A binder at this site had to solve a mixed chemical problem: cover a helix on which leucines sit among charged side chains, and pair with a neighbouring strand rich in lysine and aspartate. The target was a probable Brix domain-containing ribosomal biogenesis protein from Thermoprotei, possibly just one domain of it, and the binder was a nanobody. All structures and outcomes here were computed, and none was measured in the lab.

Target: MILITTSRRPSRRTRSFAKDLSKLIFSTYKINRGKLSLKGLLAEALLHKADKILIIETFKGNPGKMSLYKICEKKHDDKKDVDMILYAKIFLRGVVLTRDRNVKFCGYIKDYSIDFSECIEEPCENIIKIVRELFGDEEKNQNKHVIKIKKENDTYIISFRKAGGEDCGPLIKISKIFIYQDLCEKI

Starting nanobody: QVQLQESGGGLVQAGGSLRLSCAASGTTLKIFYMGWYRQAPGKERELVASIISGGRTNYADSVKGRFTISRDNAKNTVYLQMNSLKPEDTAVYYCAVAISRPGSEYSLSQYWGQGTQVTVSS

A model of the two together, with the target as the first chain:
């Protein structure tokens, strides 16, 4: 499960994008940020049994960045130590909300394949890693959705499609991505 | 060491009330949430109610309007007021707390109580 929230004082578009993502990514819980600290967010994630936190930040009235954290747990006899570890920063050139695209909502994406035929450089591989962290492993045999990753000029675009070829959901326009070492595996 | 002392469980008739309490001791660090989970025989443990630092509460749909969680910060104690109890509320109720860990804004420790039995007879 992924806990989805925003920065403090998010724009209307950032709230709408968080909502779009929460209806697209299977097994999510969206909360309002309010005045929650990072420890407060981690506490919320524990209460909802989330293993990841996605924070969407506003820049100049628009969604400008997503930060993906992994929750690492170390169990003891009478307690569990929990750490929130930054896994990725995703800088956004922009988003096109589902409602602005004249397309239908995709529903939750579970059985999907990734089409990266138009995106073959290193940032594309990093986007694929993030897609797998958010949506789970690809389905080899039978797919209900396609997640397409395409490079256009200096922008990486994620789009969604139903098995029948119909476009759905938002567009996510990425300028750059940073992936950090997954320290959770060392626990 | 952090210790959780649960009390207030027992046997009650349907429609009755119980008040659970859980006192956390053995720490001076900030407690970020206190809450109650329950586990009925043959079922998975589920969140019943929680209260975070700052006062926001969460409830399972099955208990909304009947159960009220509250917190006494001076005593590091959480209470669960359970009204209009139903036989379906029969379970072992576990207190859980999340406490700050020093040296990082990204770290907590979660502790559990031993559980207290609540039995609602028809």
């Amino acid at each position: 499960m992924i806990l989805i929230t925003t920065s403090r004082r998010p724009s209307r578009r950032t709230r709408s994008f968080a909502k779009d993502l929460s209806k697209l990514i299977f097994s999510t819980y969206k909360i309002n940020r309010g005045k929650l600290s990072l420890k407060g967010l981690l506490a919320e994630a524990l209460l909802h049994k989330a293993d990841k936190i996605l924070i969407i930040e506003t820049f100049k009235g628009n969604p400008g960045k997503m930060s993906l954290y992994k929750i690492c747990e170390k169990k003891h006899d009478d307690k569990k130590d929990v750490d929130m570890i930054l896994y990725a920063k995703i800088f956004l050139r922009g988003v096109v909300l589902t409602r602005d695209r004249n397309v239908k909502f995709c529903g939750y994406i579970k059985d999907y394949s990734i089409d990266f035929s138009e995106c073959i450089e290193e940032p594309c591989e990093n986007i694929i890693k993030i897609v797998r962290e958010l949506f789970g492993d690809e389905e080899k045999n039978q797919n209900k959705h396609v997640i397409k990753i395409k490079k256009e000029n200096d922008t990486y675009i994620i789009s969604f499609r139903k098995a029948g070829g119909e476009d759905c959901g938002p567009l996510i326009k990425i300028s750059k991505i940073f992936i950090y070492q997954d320290l959770c595996e060392k626990i | 060491q952090v210790q959780l002392q649960e009390s207030g469980g027992g046997l009650v008739q349907a429609g009755g009330s119980l008040r659970l309490s859980c006192a956390a001791s053995g720490t001076t660090l900030k407690i970020f949430y206190m809450g109650w989970y329950r586990q009925a025989p043959g079922k998975e443990r589920e969140l019943v109610a929680s209260i975070i630092s700052g006062g926001r509460t969460n409830y399972a749909d099955s208990v909304k309007g009947r159960f009220t969680i509250s917190r006494d910060n001076a005593k590091n104690t959480v209470y669960l007021q359970m009204n209009s109890l139903k036989p379906e509320d029969t379970a072992v109720y576990y207190c859980a707390v999340a406490i700050s860990r020093p040296g990082s804004e990204y770290s907590l420790s979660q502790y559990w109580g031993q559980g207290t039995q609540v039995t609602v007879s028809s």

Residues are numbered sequentially along each chain, not by an antibody scheme. In the starting model, the binder's CDR1 and CDR2 faced the helix, while CDR3 residues Tyr106, Leu108 and Gln110 made backbone hydrogen bonds with target Met84, Val82 and Lys80, respectively. Each trial mutated the working design, meaning the best so far, and was compared with it.

## Trial 1: positions 56, 100 and 106

Scoring p.Arg56Asn + p.Ser100Tyr + p.Tyr106Ala suggested poorer binding. Arg56 had formed a salt bridge with target Glu44, Ser100 had hydrogen-bonded to target Lys39, and Tyr106 had covered target Leu38 and Met84. Lost charge and hydrophobic surface may have mattered, but the variant could not be placed reliably.

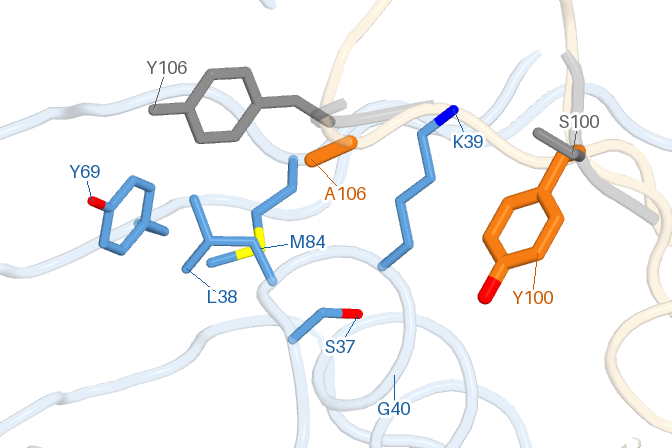
Binder p.Tyr106Ala + p.Ser100Tyr near target Leu38, Lys39 and Met84, with old side chains gray, new ones orange and target residues blue. These views use one predicted model apiece and draw its polar contacts as dashes; only those that persist from model to model count as bonds in the text.

## Trial 2: positions 32 and 100

With p.Phe32Pro + p.Ser100Val in place, the binder was predicted to roughly match the working design. Pro32 gave up phenylalanine's contact with target Lys39 and only grazed target Ala43, while Val100 rested against that lysine without serine's hydrogen bond. New CDR2 contacts with target Ala43 and Leu47 may have compensated. Neither mutation was kept.

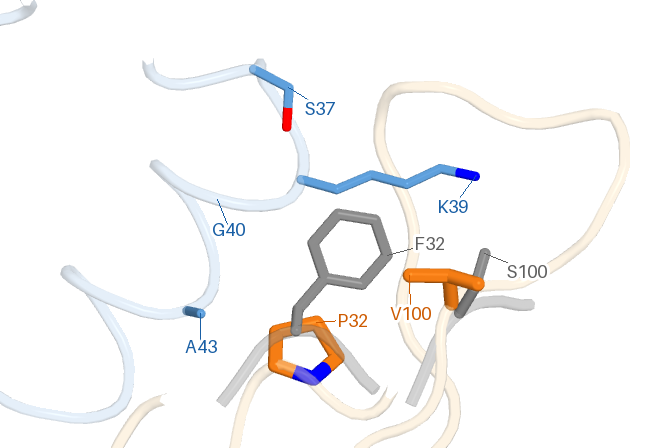
Binder p.Phe32Pro + p.Ser100Val near target Lys39, Gly40 and Ala43.

## Trial 3: positions 56, 109 and 111

The set p.Arg56Tyr + p.Ser109Tyr + p.Tyr111Thr fell far below the working design in predicted binding. It replaced the partners of target Glu44, Asp81 and Lys79, respectively. Tyrosine cannot reproduce arginine's salt bridge and is much bulkier than serine, but without a dependable model of the complex, the cause stayed uncertain.

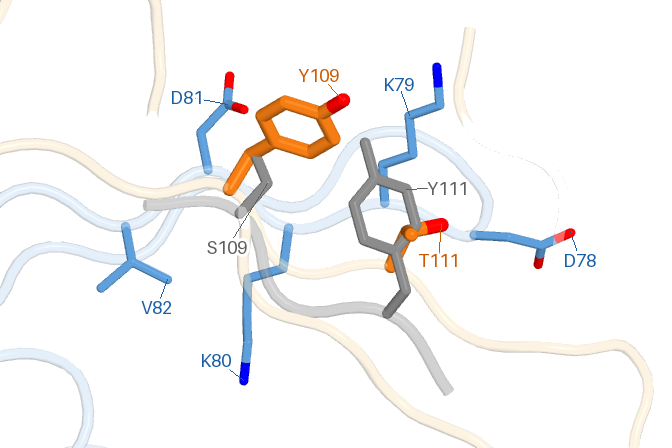
Binder p.Ser109Tyr + p.Tyr111Thr near target Lys79, Lys80 and Asp81.

## Trial 4: positions 50, 106 and 108

Carrying p.Ser50Lys + p.Tyr106Val + p.Leu108Asn, the binder was severely impaired in predicted binding, and its placement was unresolved. Ser50 had touched target Leu47, Tyr106 target Leu38 and Met84, and Leu108 target Lys39, Leu42 and Ala43. Putting lysine and asparagine against largely nonpolar surfaces was a plausible cost.

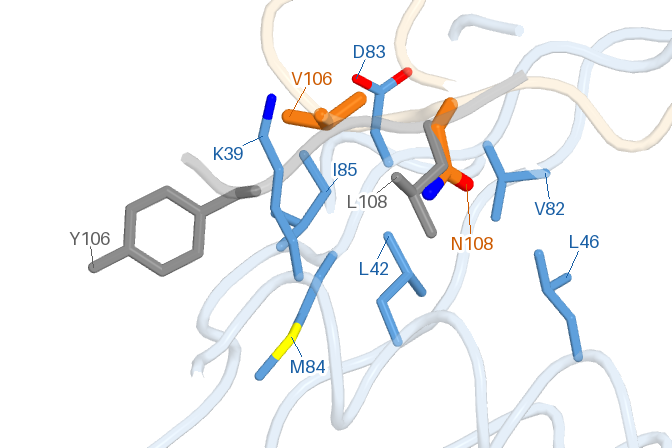
Binder p.Leu108Asn + p.Tyr106Val, overlaid on the earlier pose, near target Leu42, Val82 and Met84.

## Trial 5: positions 32 and 100

I read p.Phe32Tyr + p.Ser100Asp as a predicted gain for binding. Tyr32 kept the aromatic contact with target Lys39 and also reached target Gly40. Asp100 replaced serine's hydrogen bond with a salt bridge to the same lysine. The pair seemed to suit both parts of a lysine, its carbon chain and its charged tip, and this variant became the working design.

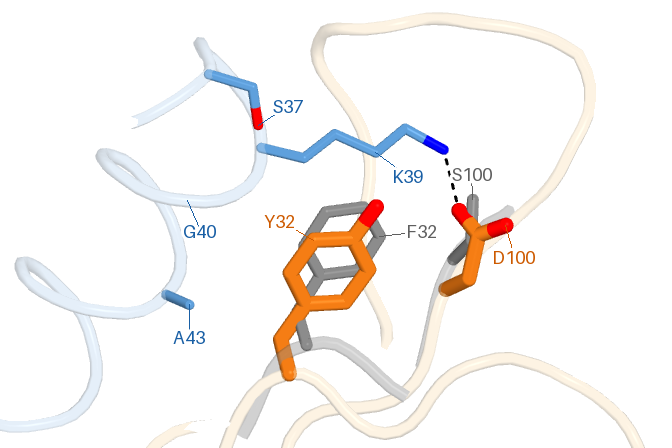
Binder p.Phe32Tyr + p.Ser100Asp near target Lys39 and Gly40.

## Trial 6: positions 101 and 108

Scoring p.Arg101Lys + p.Leu108Gly suggested much poorer binding, with no trustworthy binding geometry. Arg101 had contacted target Lys39, Asp81, Val82 and Asp83. Lysine preserved its charge, whereas glycine removed the whole side chain that Leu108 had laid against the helix, making that the likelier liability.

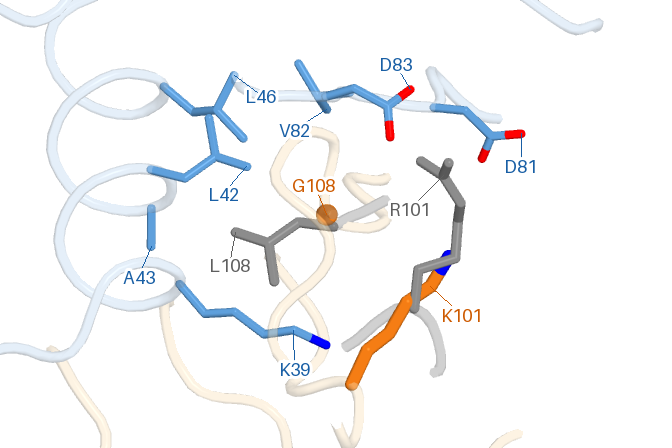
Binder p.Leu108Gly + p.Arg101Lys, overlaid on the earlier pose, near target Leu42, Ala43, Asp81 and Asp83.

## Trial 7: positions 101, 105, 108 and 109

With p.Arg101Trp + p.Glu105Val + p.Leu108Pro + p.Ser109Leu, the binder was predicted to underperform badly and could not be positioned with confidence. Nonpolar side chains replaced Arg101 and Ser109, the partners of target Asp83 and Asp81, and Glu105, which had touched target Leu38. Proline also lacks a backbone NH, so it may have disrupted pairing with target Val82.

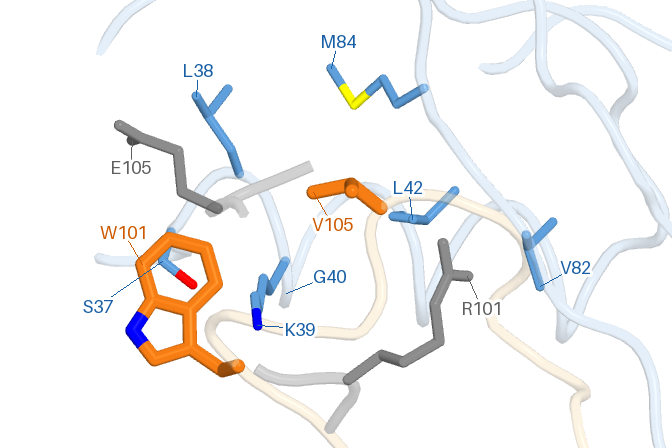
Binder p.Arg101Trp + p.Glu105Val, overlaid on the earlier pose, near target Leu38, Lys39 and Val82.

## Trial 8: positions 52, 106 and 108

The set p.Ile52Glu + p.Tyr106Phe + p.Leu108Thr ranked far below the working design in predicted binding. Phe106 kept tyrosine's contacts. Thr108 retained target Leu42 and the backbone bond to target Val82, but lost target Lys39 and Ala43. Ile52 had brushed target Glu44 and Leu47, whereas Glu52 made no lasting contact, perhaps through charge repulsion. Intact strand pairing was apparently not enough.

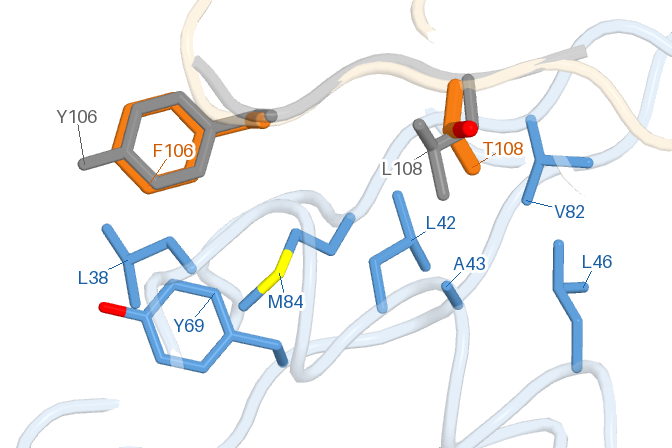
Binder p.Tyr106Phe + p.Leu108Thr near target Leu38, Leu42, Ala43 and Met84.

## Trial 9: positions 32, 99 and 100

Carrying p.Tyr32Phe + p.Ile99Val + p.Asp100Ser, the binder was impaired in predicted binding. Phe32 still touched target Lys39 and Gly40, and position 99 had no stable contact before or after. The clearest change was Ser100 trading the salt bridge to target Lys39 for a hydrogen bond, which supported a role for the charge without isolating it.

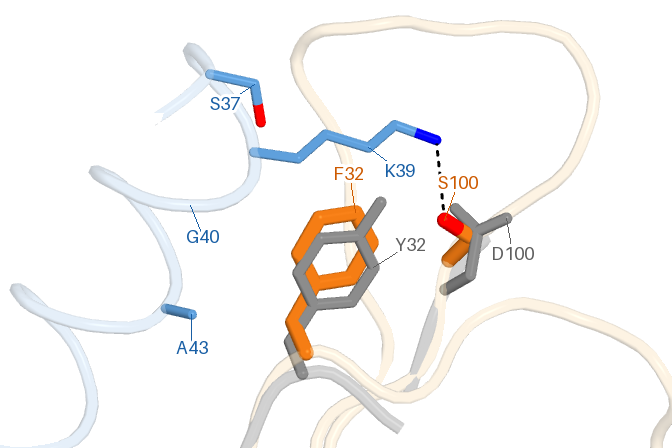
Binder p.Tyr32Phe + p.Asp100Ser near target Lys39 and Gly40.

## Trial 10: positions 56 and 105

To my eye, p.Arg56Ala + p.Glu105Leu was a predicted loss for binding. Ala56 gave up the salt bridge to target Glu44 and gained nothing. Leu105 only skimmed target Leu38 and Lys39, where glutamate had rested against the leucine, so greater hydrophobicity bought no better packing.

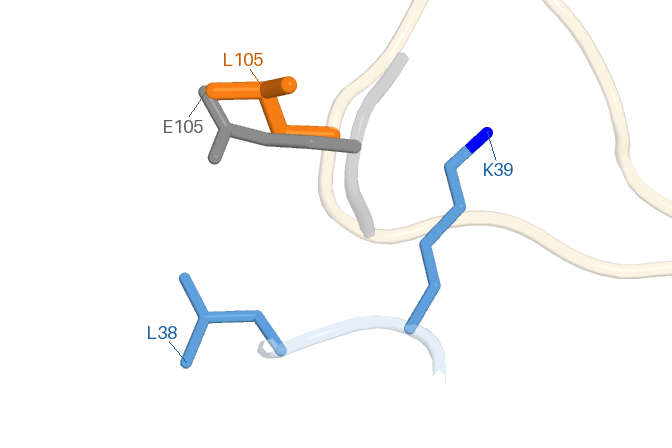
Binder p.Glu105Leu near target Leu38 and Lys39.

## Trial 11: positions 106 and 109

Scoring p.Tyr106Phe + p.Ser109Arg suggested poorer binding. Phe106 again preserved tyrosine's contacts. Arg109 turned a hydrogen bond with target Asp81 into a salt bridge, but brought positive charge close to target Lys79. Binder Arg45 and Arg101 also lost hydrogen bonds, so the new bridge may have cost more than it returned.

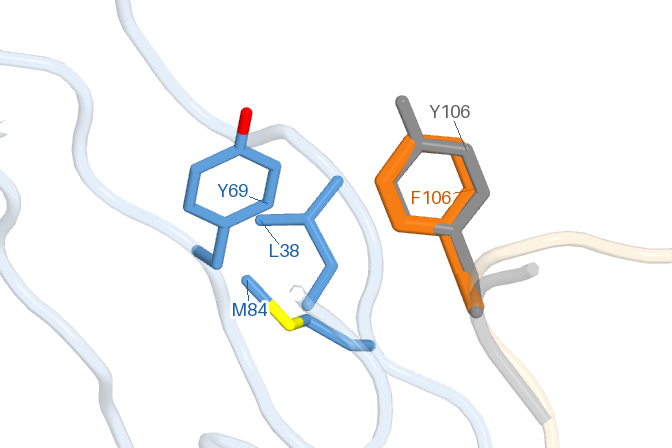
Binder p.Tyr106Phe near target Leu38, Tyr69 and Met84.

## Trial 12: positions 101, 106, 109 and 110

With p.Arg101Lys + p.Tyr106Val + p.Ser109Thr + p.Gln110Phe, the binder was predicted to outbind the working design, and replaced it. Lys101 moved its salt bridge from target Asp83 to Asp81, and Val106 kept tyrosine's contacts. Thr109 held the hydrogen bond to target Asp81 while also touching target Lys79. Phe110 lost glutamine's side-chain bond to target Lys80 but kept the backbone bond and reached target Leu46 and Val82.

That hydrophobic contact between helix and strand was an attractive explanation, though no mutation was tested alone. Lys101 and Val106 had both appeared in poorer variants that also lacked Leu108, a reminder that a set's outcome need not apply to each member.

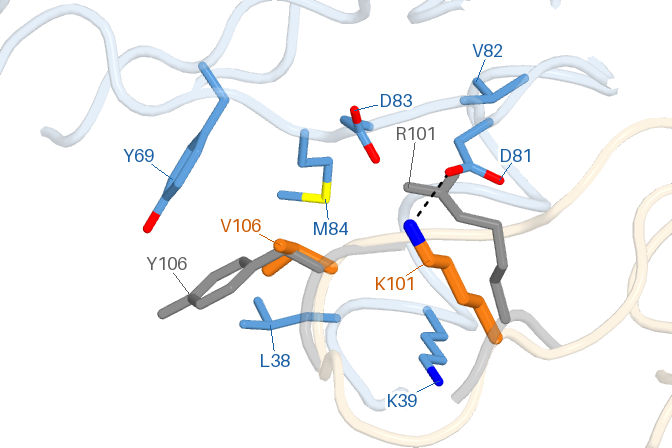
Binder p.Tyr106Val + p.Arg101Lys near target Leu38, Asp81, Asp83 and Met84.

## Trial 13: positions 33, 58 and 111

The set p.Tyr33Leu + p.Asn58Thr + p.Tyr111Ile underperformed the working design in predicted binding. Tyr33 had by now settled against target Leu46, and Leu33 touched target Leu47 instead. Ile111 still met target Lys79. Thr58 stayed against target Leu47 but lost asparagine's hydrogen bond to its backbone, a possible cost, as was Phe110 losing target Val82.

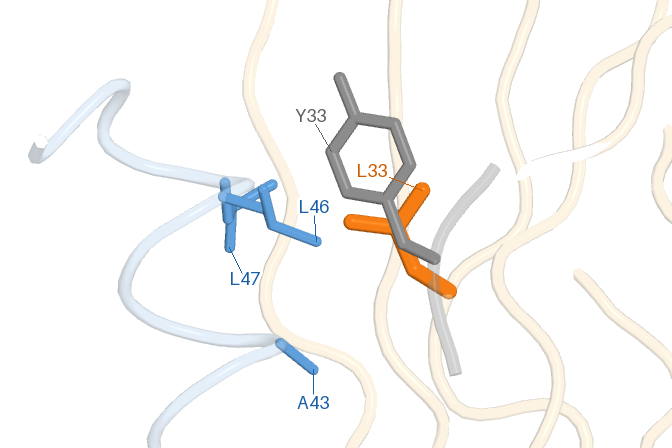
Binder p.Tyr33Leu near target Ala43, Leu46 and Leu47.

## Trial 14: positions 33 and 52

Carrying p.Tyr33Trp + p.Ile52Thr, the binder was about unchanged in predicted binding. The larger ring of Trp33 reached only target Leu46, as tyrosine had. Thr52 kept target Ala43 and Leu47 but let go of target Glu44, against which binder Arg56 now lay. The working design stayed as it was.

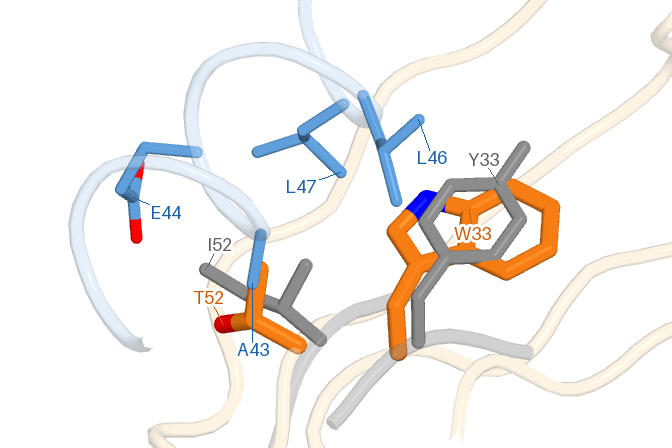
Binder p.Ile52Thr + p.Tyr33Trp near target Ala43, Glu44, Leu46 and Leu47.

## Trial 15: positions 33, 52 and 54

As I see it, p.Tyr33Leu + p.Ile52Thr + p.Gly54Asn was a predicted gain, and it was kept. Leu33 spanned target Leu46 and Leu47, where tyrosine had touched only the first. Thr52 kept just target Leu47, and Asn54 brushed target Leu36, where glycine had made no stable contact. Covering both leucines may have helped, but Leu33 had also appeared in the poorer trial 13 variant, so any benefit seemed to depend on context.

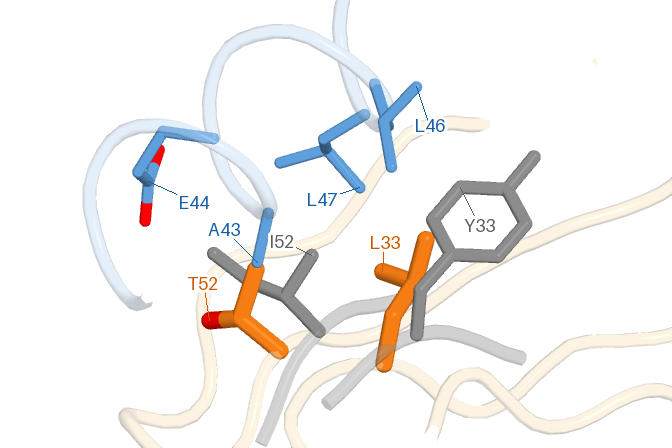
Binder p.Ile52Thr + p.Tyr33Leu near target Ala43, Glu44, Leu46 and Leu47.

## What the predictions favored

The best design combined the mutations of trials 5, 12 and 15. Its predicted binding was far better than the start's, and its interface was modelled with confidence.

Final nanobody: QVQLQESGGGLVQAGGSLRLSCAASGTTLKIYLMGWYRQAPGKERELVASITSNGRTNYADSVKGRFTISRDNAKNTVYLQMNSLKPEDTAVYYCAVAIDKPGSEVSLTFYWGQGTQVTVSS

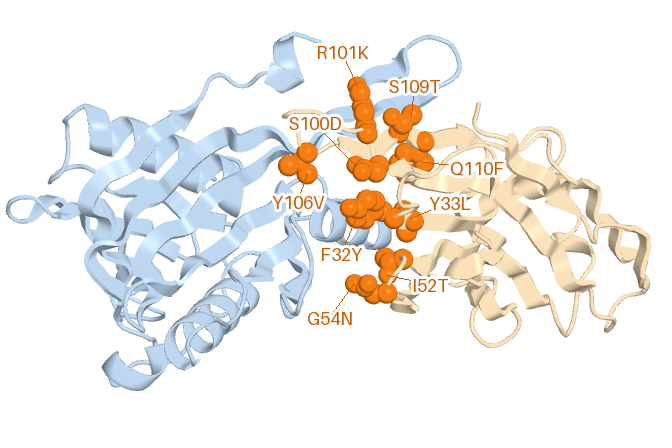
The final complex, with the target pale blue, the binder pale orange and side chains differing from the start as orange spheres.

The predictions favored a CDR3 paired with the target strand through the backbone of binder positions 106, 108 and 110, with hydrophobic side chains at each: valine against target Leu38 and Met84, leucine against target Leu42 and Ala43, and phenylalanine against target Leu46 and Val82. Along the helix, they favored binder Tyr32 over target Lys39 and Gly40, binder Leu33 across target Leu46 and Leu47, and binder Asn58 bonded to the target backbone.

Around that core, the preferred charges were complementary: binder Asp100 for target Lys39, Arg56 for target Glu44, and Lys101 for target Asp81, helped by a small hydroxyl side chain at binder position 109.

The predictions argued against bulk or positive charge at binder position 109, an acid at 52, and replacing Arg56 or, above all, Leu108. Every variant lacking that leucine fared far worse, although each also carried other mutations.